Scientist: The target is a putative transcriptional regulator from bacteria, possibly a single domain of it. Its sequence is: MPLFNSLKVYRAKLGINQAELGKRVGVSRQTISLIERGDYSPSVTLALKLAAVCAVNVEDIFYYQEDD

The starting design is an 89-residue minibinder: GLNAEELMYIAIYSRRATRKILKAARKMGVKRALRLARRARRILRFLRRNPHLSNRTKEFYYDIVLDLINDAEEILEKAEKAAEAEDHQ

Predicted starting complex, target first:
Amino acid sequence: MPLFNSLKVYRAKLGINQAELGKRVGVSRQTISLIERGDYSPSVTLALKLAAVCAVNVEDIFYYQEDD
Amino acid sequence: GLNAEELMYIAIYSRRATRKILKAARKMGVKRALRLARRARRILRFLRRNPHLSNRTKEFYYDIVLDLINDAEEILEKAEKAAEAEDHQ
């Protein structure tokens, strides 16, 4: 069951690239890339850090859809 | 699907990022990154000339642009790290 996300939207709103977002939350550019592509589900801690940096709620970035 | 405000944030970011990549890729002589950024620029010009496109269609093209930008930035980052490693030797 995939975890959907809008991380690229909030990162674009901040005006930063994947490397800079990774720096702000303590992960590599590659980790941010995998998250945005949906290939990696972040830990709860990382998801909360991303939400804090983006100044939104975690459920604004990461969401689950029941219907596939 | 993304609404108009969300697409606006992506549009602004994409234009700025593409311009930065073009400048850096030319300065560093990184042909692969330059090709990707030029392709992103062409898609952005298409989007600007066709403002009537649905948000769903715009999102499709912006996803391609963002992939090109992210790939080009990764290439430039690797090239910068390789150059730094040589300078420390």

Which site does it cover?

Colleague: A mostly helical surface. The target presents positively charged Lys8, Arg11, Lys13 and Arg29, a nonpolar patch of Val9, Ala12, Gly15 and Ile16, and polar Asn17 and Gln18. All structures and outcomes here come from computation rather than experiment. Each round mutates the best design so far, which we call the template.

Scientist: The first round is R56K/D63V, in helix 3. Binder Arg56 has no stable contact, while Asp63 forms a salt bridge with target Lys8. How does the variant rank against the template?

Colleague: Below it in predicted binding. Binder Val63 only grazes target Lys8 and Val9, and the binder shifts, its Glu6 leaving target Val9 for Lys13. Losing the Lys8 charge pair may be the cost.

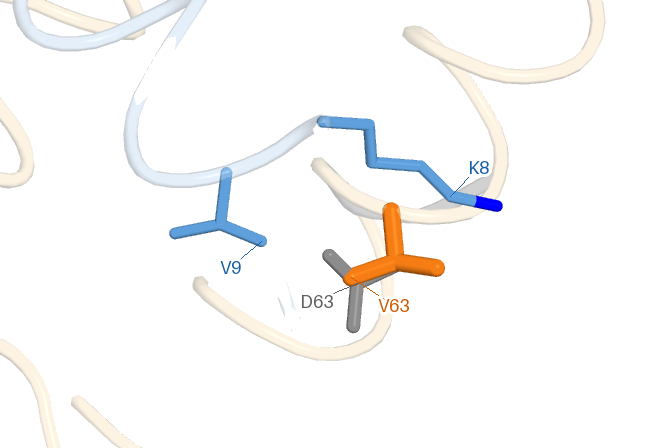
D63V beside target Lys8 and Val9, with the old side chain gray, the new one orange and target residues blue. Here and below, any dashes link polar atoms that lie close in one sampled model; the discussion ignores those that don't recur across predictions.

Scientist: Y9E/E77Q replaces Tyr9 in helix 1, which rests on target Lys13, and Glu77 in helix 3, which pairs with target Arg29. What does that do to affinity?

Colleague: It sharply reduces predicted affinity, and no reliable bound arrangement emerges. Glutamine cannot form the salt bridge, and glutamate offers less packing surface than tyrosine, so either could contribute.

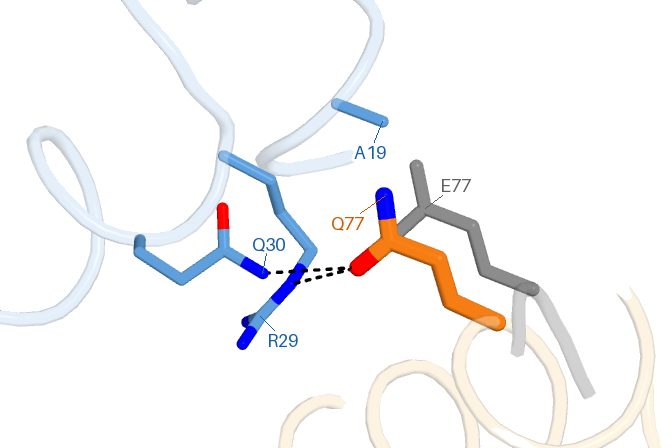
E77Q with target Ala19, Arg29 and Gln30.

Scientist: Y9D/D63R/I64K/L68F changes the binder's partners for target Lys13 and Lys8, plus Ile64 and Leu68 in helix 3, which lack lasting contacts. Is binding tightened or loosened?

Colleague: Greatly loosened, by the look of the prediction. In a shifted pose, binder Asp9 still meets target Lys13, while Arg63 hydrogen-bonds to target Ser6 and lies against Lys8 and Val9. A positive charge beside that lysine is plausibly unfavorable, though four mutations share the result.

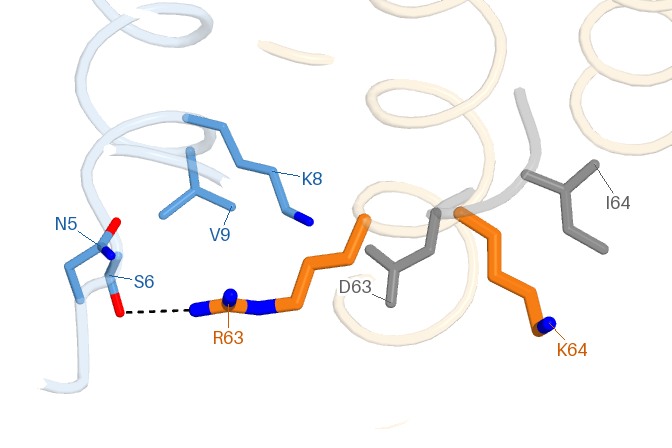
D63R and I64K with target Asn5, Ser6, Lys8 and Val9.

Scientist: R56K/D63V/I64K/N70D combines three earlier mutations with one at Asn70 in helix 3, which sits against target Gln18. Could it boost binding?

Colleague: Yes, it is predicted to, and all four mutations enter the template. Binder Asp70 forms salt bridges with target Lys8 and Arg11 and a hydrogen bond with Gln18, despite the target's Glu36 nearby. Binder Glu6 pairs with target Lys13, though binder Tyr13 loses its hydrogen bond to target Arg11. Since R56K/D63V alone ranks lower, the double salt bridge is the likeliest explanation, but I64K may also contribute.

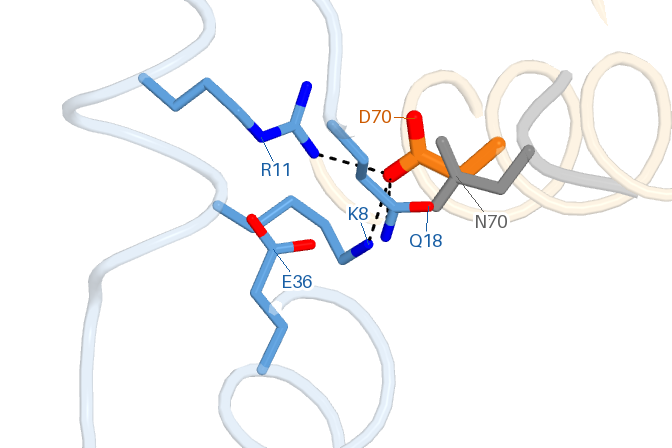
N70D with target Lys8, Arg11, Gln18 and Glu36.

Scientist: Further along helix 3, Glu73 touches target Asn17 and Glu74 touches target Arg29. Where does E73K/E74L rank?

Colleague: Far below the template in predicted binding, with no dependable pose. Removing two acids and adding a lysine probably suits this positively charged surface poorly.

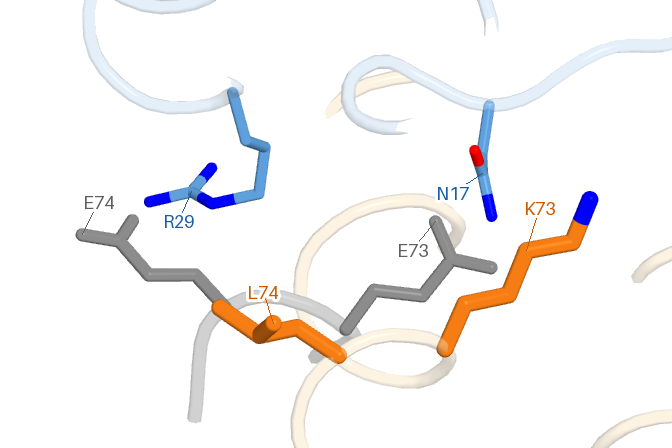
E73K and E74L with target Asn17 and Arg29.

Scientist: D67Y/D70Q replaces two helix 3 aspartates. Both pair with target Lys8, and Asp70 also holds target Arg11 and Gln18. What happens to affinity?

Colleague: It falls steeply in the prediction, and the binder cannot be placed with confidence. Both replacements can hydrogen-bond, but neither is charged, which suggests that polarity alone is insufficient here.

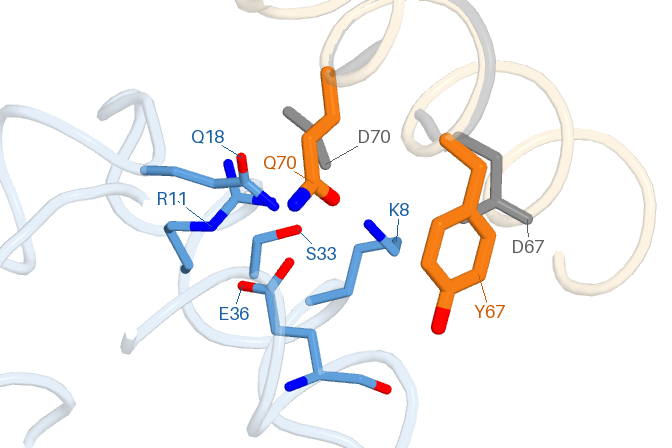
D67Y and D70Q with target Lys8, Arg11, Gln18 and Glu36.

Scientist: I10V/K23R lies in helix 1. Binder Ile10 contacts target Val9, Ala12 and Lys13, while binder Lys23 has no regular partner. Tighter or looser?

Colleague: Tighter, as modelled, so this becomes the template. Binder Val10 keeps target Ala12 and Lys13, binder Arg23 makes no lasting contact, and binder Leu2 gains target Tyr10. The smaller valine may let the helix settle more comfortably, although neither mutation is tested alone.

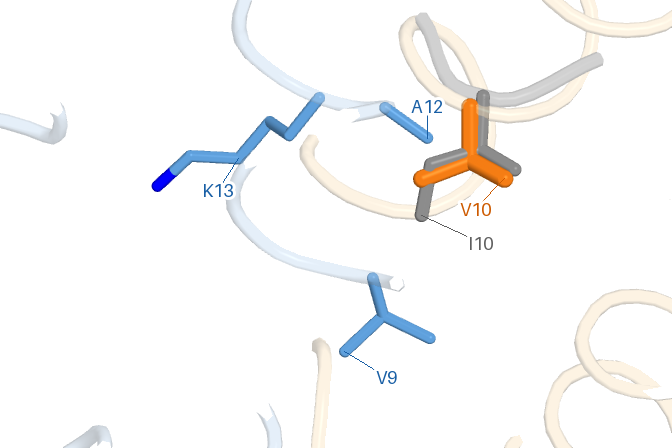
I10V with target Val9, Ala12 and Lys13.

Scientist: Next is V10R/Y13W/L66F/E77H. Val10 and Tyr13 in helix 1 and Leu66 in helix 3 all converge on target Ala12, and binder Glu77 pairs with target Arg29. Could this strengthen binding?

Colleague: No, binding is expected to be much weaker, with no convincing pose. Three larger side chains may crowd the target's alanine, while histidine is unlikely to preserve the salt bridge.

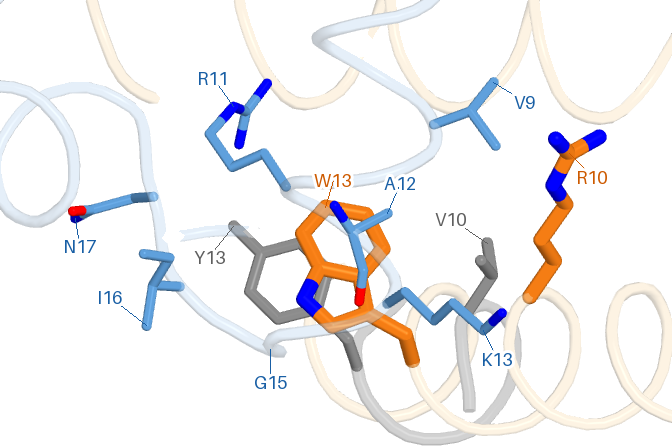
V10R and Y13W with target Val9, Ala12, Lys13, Gly15 and Ile16.

Scientist: E6I/D71K replaces Glu6 in helix 1, paired with target Lys13, and Asp71 in helix 3, which brushes target Arg37. How does it compare with the template?

Colleague: Its computed binding is far poorer. Binder Ile6 still touches target Lys13 but cannot form a salt bridge, and binder Lys71 finds no stable partner. The binder's Asp70 also loses its hydrogen bond to target Gln18. Both mutations make the binder more positive, a likely disadvantage here.

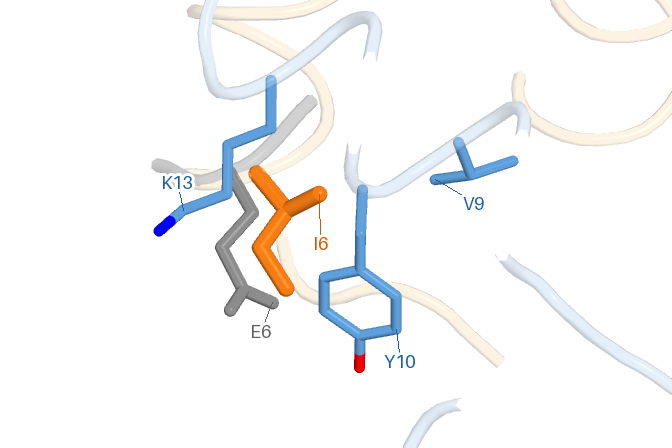
E6I with target Val9, Tyr10 and Lys13.

Scientist: V10M/Y13L/K56Y/D70Y alters two binder residues covering target Ala12, the noncontacting Lys56, and the aspartate bridging target Lys8 and Arg11. What is the effect on affinity?

Colleague: A large predicted drop, leaving the bound geometry uncertain. Tyrosine cannot replace the aspartate's charge, though altered packing along helix 1 could matter too.

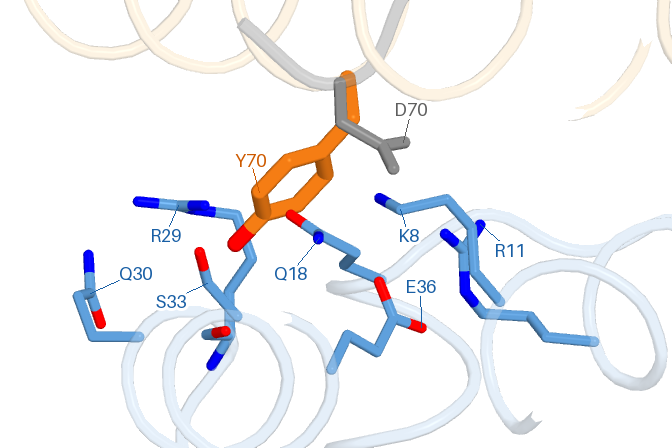
D70Y with target Lys8, Arg11, Gln18 and Glu36.

Scientist: Binder Tyr13 covers target Ala12, Gly15 and Ile16, and binder Glu74 forms a salt bridge with target Arg29. Does Y13L/E74V tighten or loosen binding?

Colleague: It loosens modelled binding considerably, and no trustworthy pose remains. Leucine may cover the glycine-containing patch less well than a flat ring, and valine gives up the charge pair. Their effects cannot be separated.

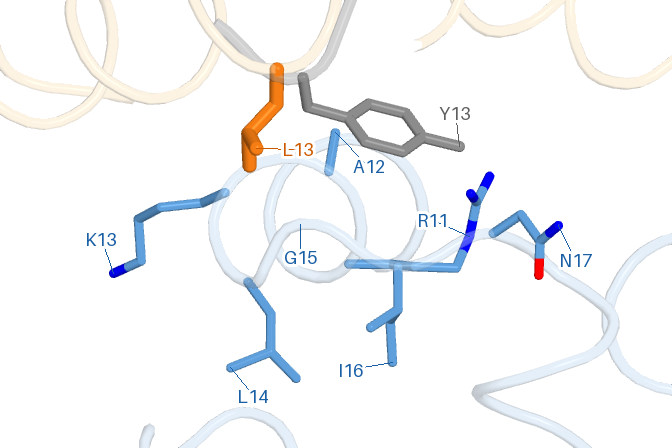
Y13L with target Ala12, Gly15, Ile16 and their neighbors.

Scientist: L2F/Y9M/Y13F/E59K changes both helix 1 tyrosines, which lie on target Lys13 and the Ala12 patch. In a binder loop, Leu2 contacts target Val9 and Tyr10, and Glu59 in helix 3 grazes target Val9. Might binding improve?

Colleague: No, it is predicted to weaken. The first three replacements keep their partners, with binder Phe13 adding target Asn17, and Lys59 skims target Ser6 and Val9. Binder Leu66 loses target Val9. That loss or the charge reversal might matter, but the contacts give no clear explanation.

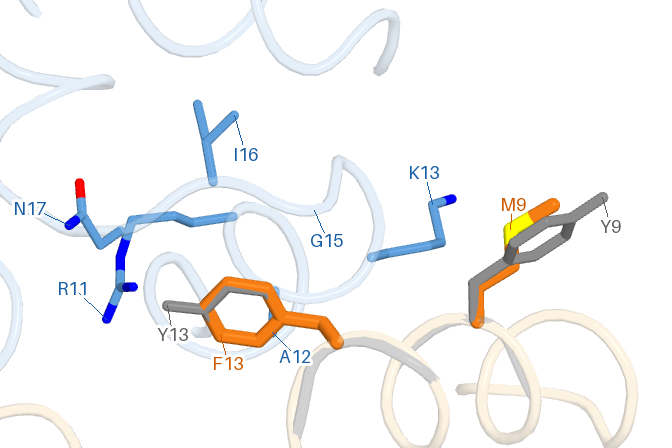
Y9M and Y13F with target Ala12, Lys13, Gly15, Ile16 and Asn17.

Scientist: In E6Y/Y9P/E59I/E74R, the outgoing Glu6 and Tyr9 contact target Lys13, Glu59 brushes target Val9, and Glu74 pairs with target Arg29. Where does this one rank?

Colleague: Far beneath the template in predicted binding. Binder Tyr6 meets target Tyr10 and Lys13, Pro9 meets target Lys13, and Arg74 lies against target Arg29. Two salt bridges are gone, like charges now meet, and proline may distort helix 1, all plausible penalties.

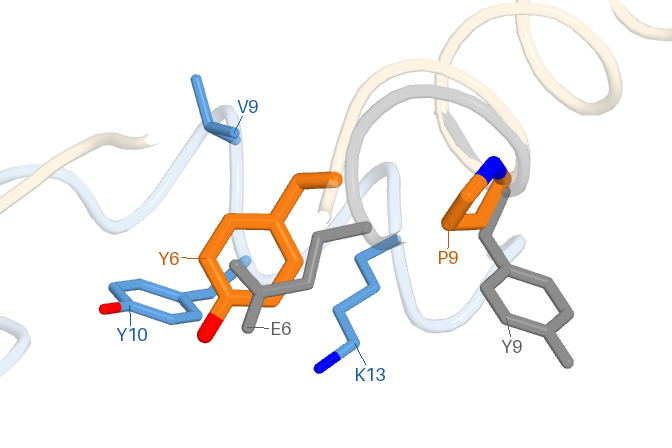
E6Y and Y9P with target Val9, Tyr10 and Lys13.

Scientist: Y9L/M28L changes Tyr9, resting on target Lys13, and Met28, a helix 1 residue without a persistent contact. What does it do to affinity?

Colleague: It leaves predicted affinity about the same, so the template stays. Binder Leu9 still lies against target Lys13, and Leu28 remains off the interface. Leucine may cover the lysine's hydrocarbon stem about as well as a ring does.

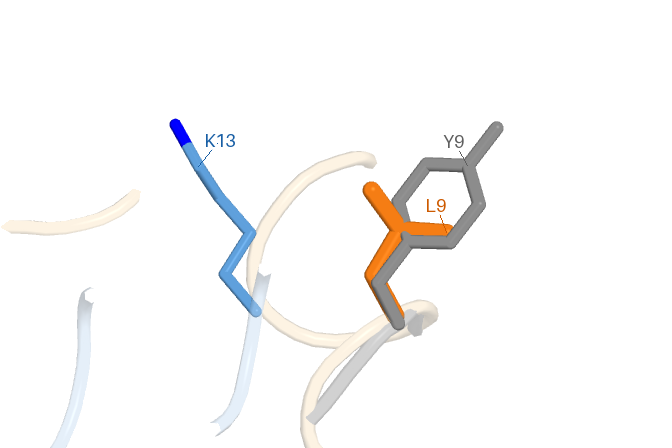
Y9L with target Lys13.

Scientist: D70F/E73D replaces binder Asp70, which holds target Lys8, Arg11 and Gln18, and Glu73, now only grazing target Asn17. Is binding tighter or looser?

Colleague: Much looser in the prediction, without a well-defined complex. Putting a nonpolar ring among those charged groups is probably more damaging than shortening a peripheral acid.

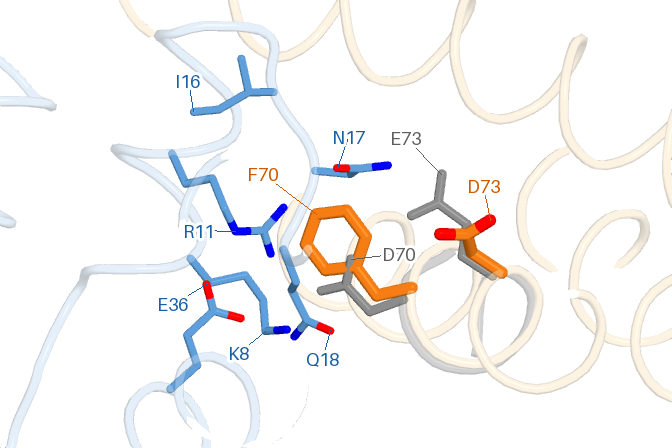
D70F and E73D with target Lys8, Arg11, Asn17 and Gln18.

Scientist: L2R/E73Q changes the loop leucine on target Val9 and Tyr10 and that same glutamate near target Asn17. Could it boost binding?

Colleague: No, computed binding declines. Binder Arg2 keeps both partners and hydrogen-bonds to target Ser6, and binder Tyr13 gains a hydrogen bond to the backbone of target Ile16. However, binder Gln73 has no steady partner and Leu66 loses target Val9. Added positive charge and lost packing may outweigh the new bonds.

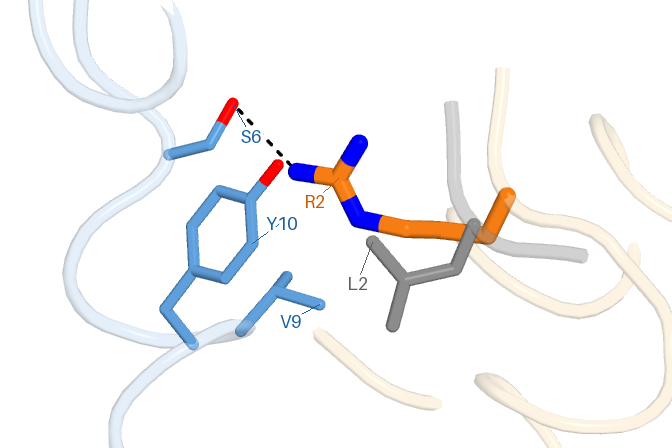
L2R with target Ser6, Val9 and Tyr10.

Scientist: Consider R16Q/L66M/D70R/E73N. Arg16 in helix 1 hydrogen-bonds to the backbone of target Gly15, and binder Leu66 covers target Lys8, Val9 and Ala12. Binder Asp70 and Glu73 have the contacts already described. How does it rank?

Colleague: Far below the template for expected binding, with no reliable placement. Binder Arg70 would face target Lys8 and Arg11, so repulsion is a likely contributor.

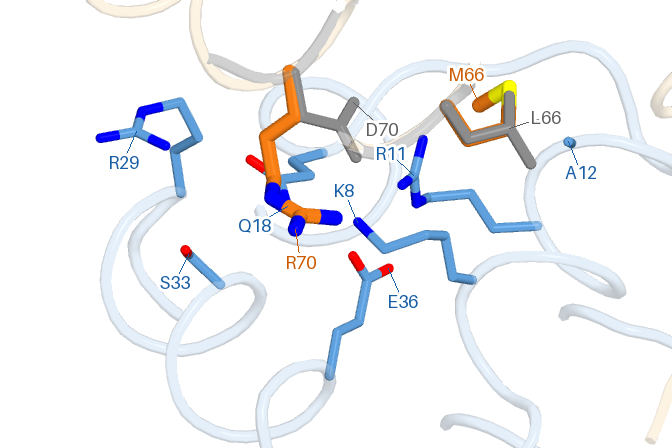
L66M and D70R with target Lys8, Arg11, Ala12 and Gln18.

Scientist: V10F/L66V/D70K/E77F resizes two binder residues on target Ala12 and replaces acids paired with target Lys8, Arg11 and Arg29. What becomes of affinity?

Colleague: It is predicted to fall greatly, and the pose is unresolved. Neither lysine nor phenylalanine can keep those salt bridges, and the resized nonpolar residues may fit poorly.

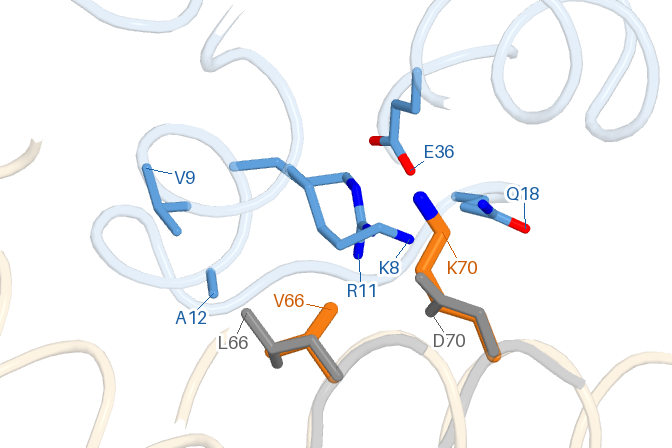
L66V and D70K with target Lys8, Val9, Arg11 and Ala12.

Scientist: Which design is best overall?

Colleague: The one carrying I10V/K23R/R56K/D63V/I64K/N70D. Its predicted binding is far better than the starting design's, and its interface is modelled with confidence. Its sequence is: GLNAEELMYVAIYSRRATRKILRAARKMGVKRALRLARRARRILRFLRRNPHLSNKTKEFYYVKVLDLIDDAEEILEKAEKAAEAEDHQ

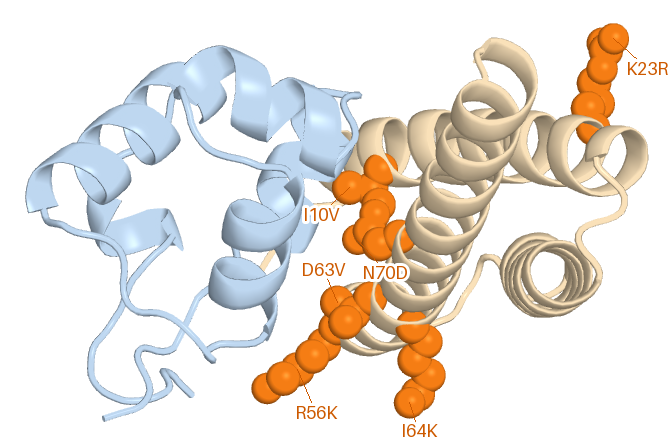
The whole final complex, with the target pale blue, the binder pale orange and side chains that differ from the start as orange spheres.

Scientist: So what does this target want from a binder?

Colleague: The predictions favor acids around a compact nonpolar patch. On helix 3, Asp70 bridges target Lys8 and Arg11, Asp67 also pairs with target Lys8, and Glu74 and Glu77 share target Arg29. On helix 1, Glu6 pairs with target Lys13.

For packing, they favor a small Val10, an aromatic Tyr13 and Leu66 on the binder, all surrounding target Ala12. Binder Leu2 covers target Val9 and Tyr10, binder Arg16 reaches the backbone of target Gly15, and binder position 9 accepts tyrosine or leucine.

They disfavor removing the interface acids, especially binder Asp70, adding positive charge opposite the target's lysines and arginines, and crowding target Ala12. Because the mutations come in combinations, that overall pattern is firmer than the preference at any single position.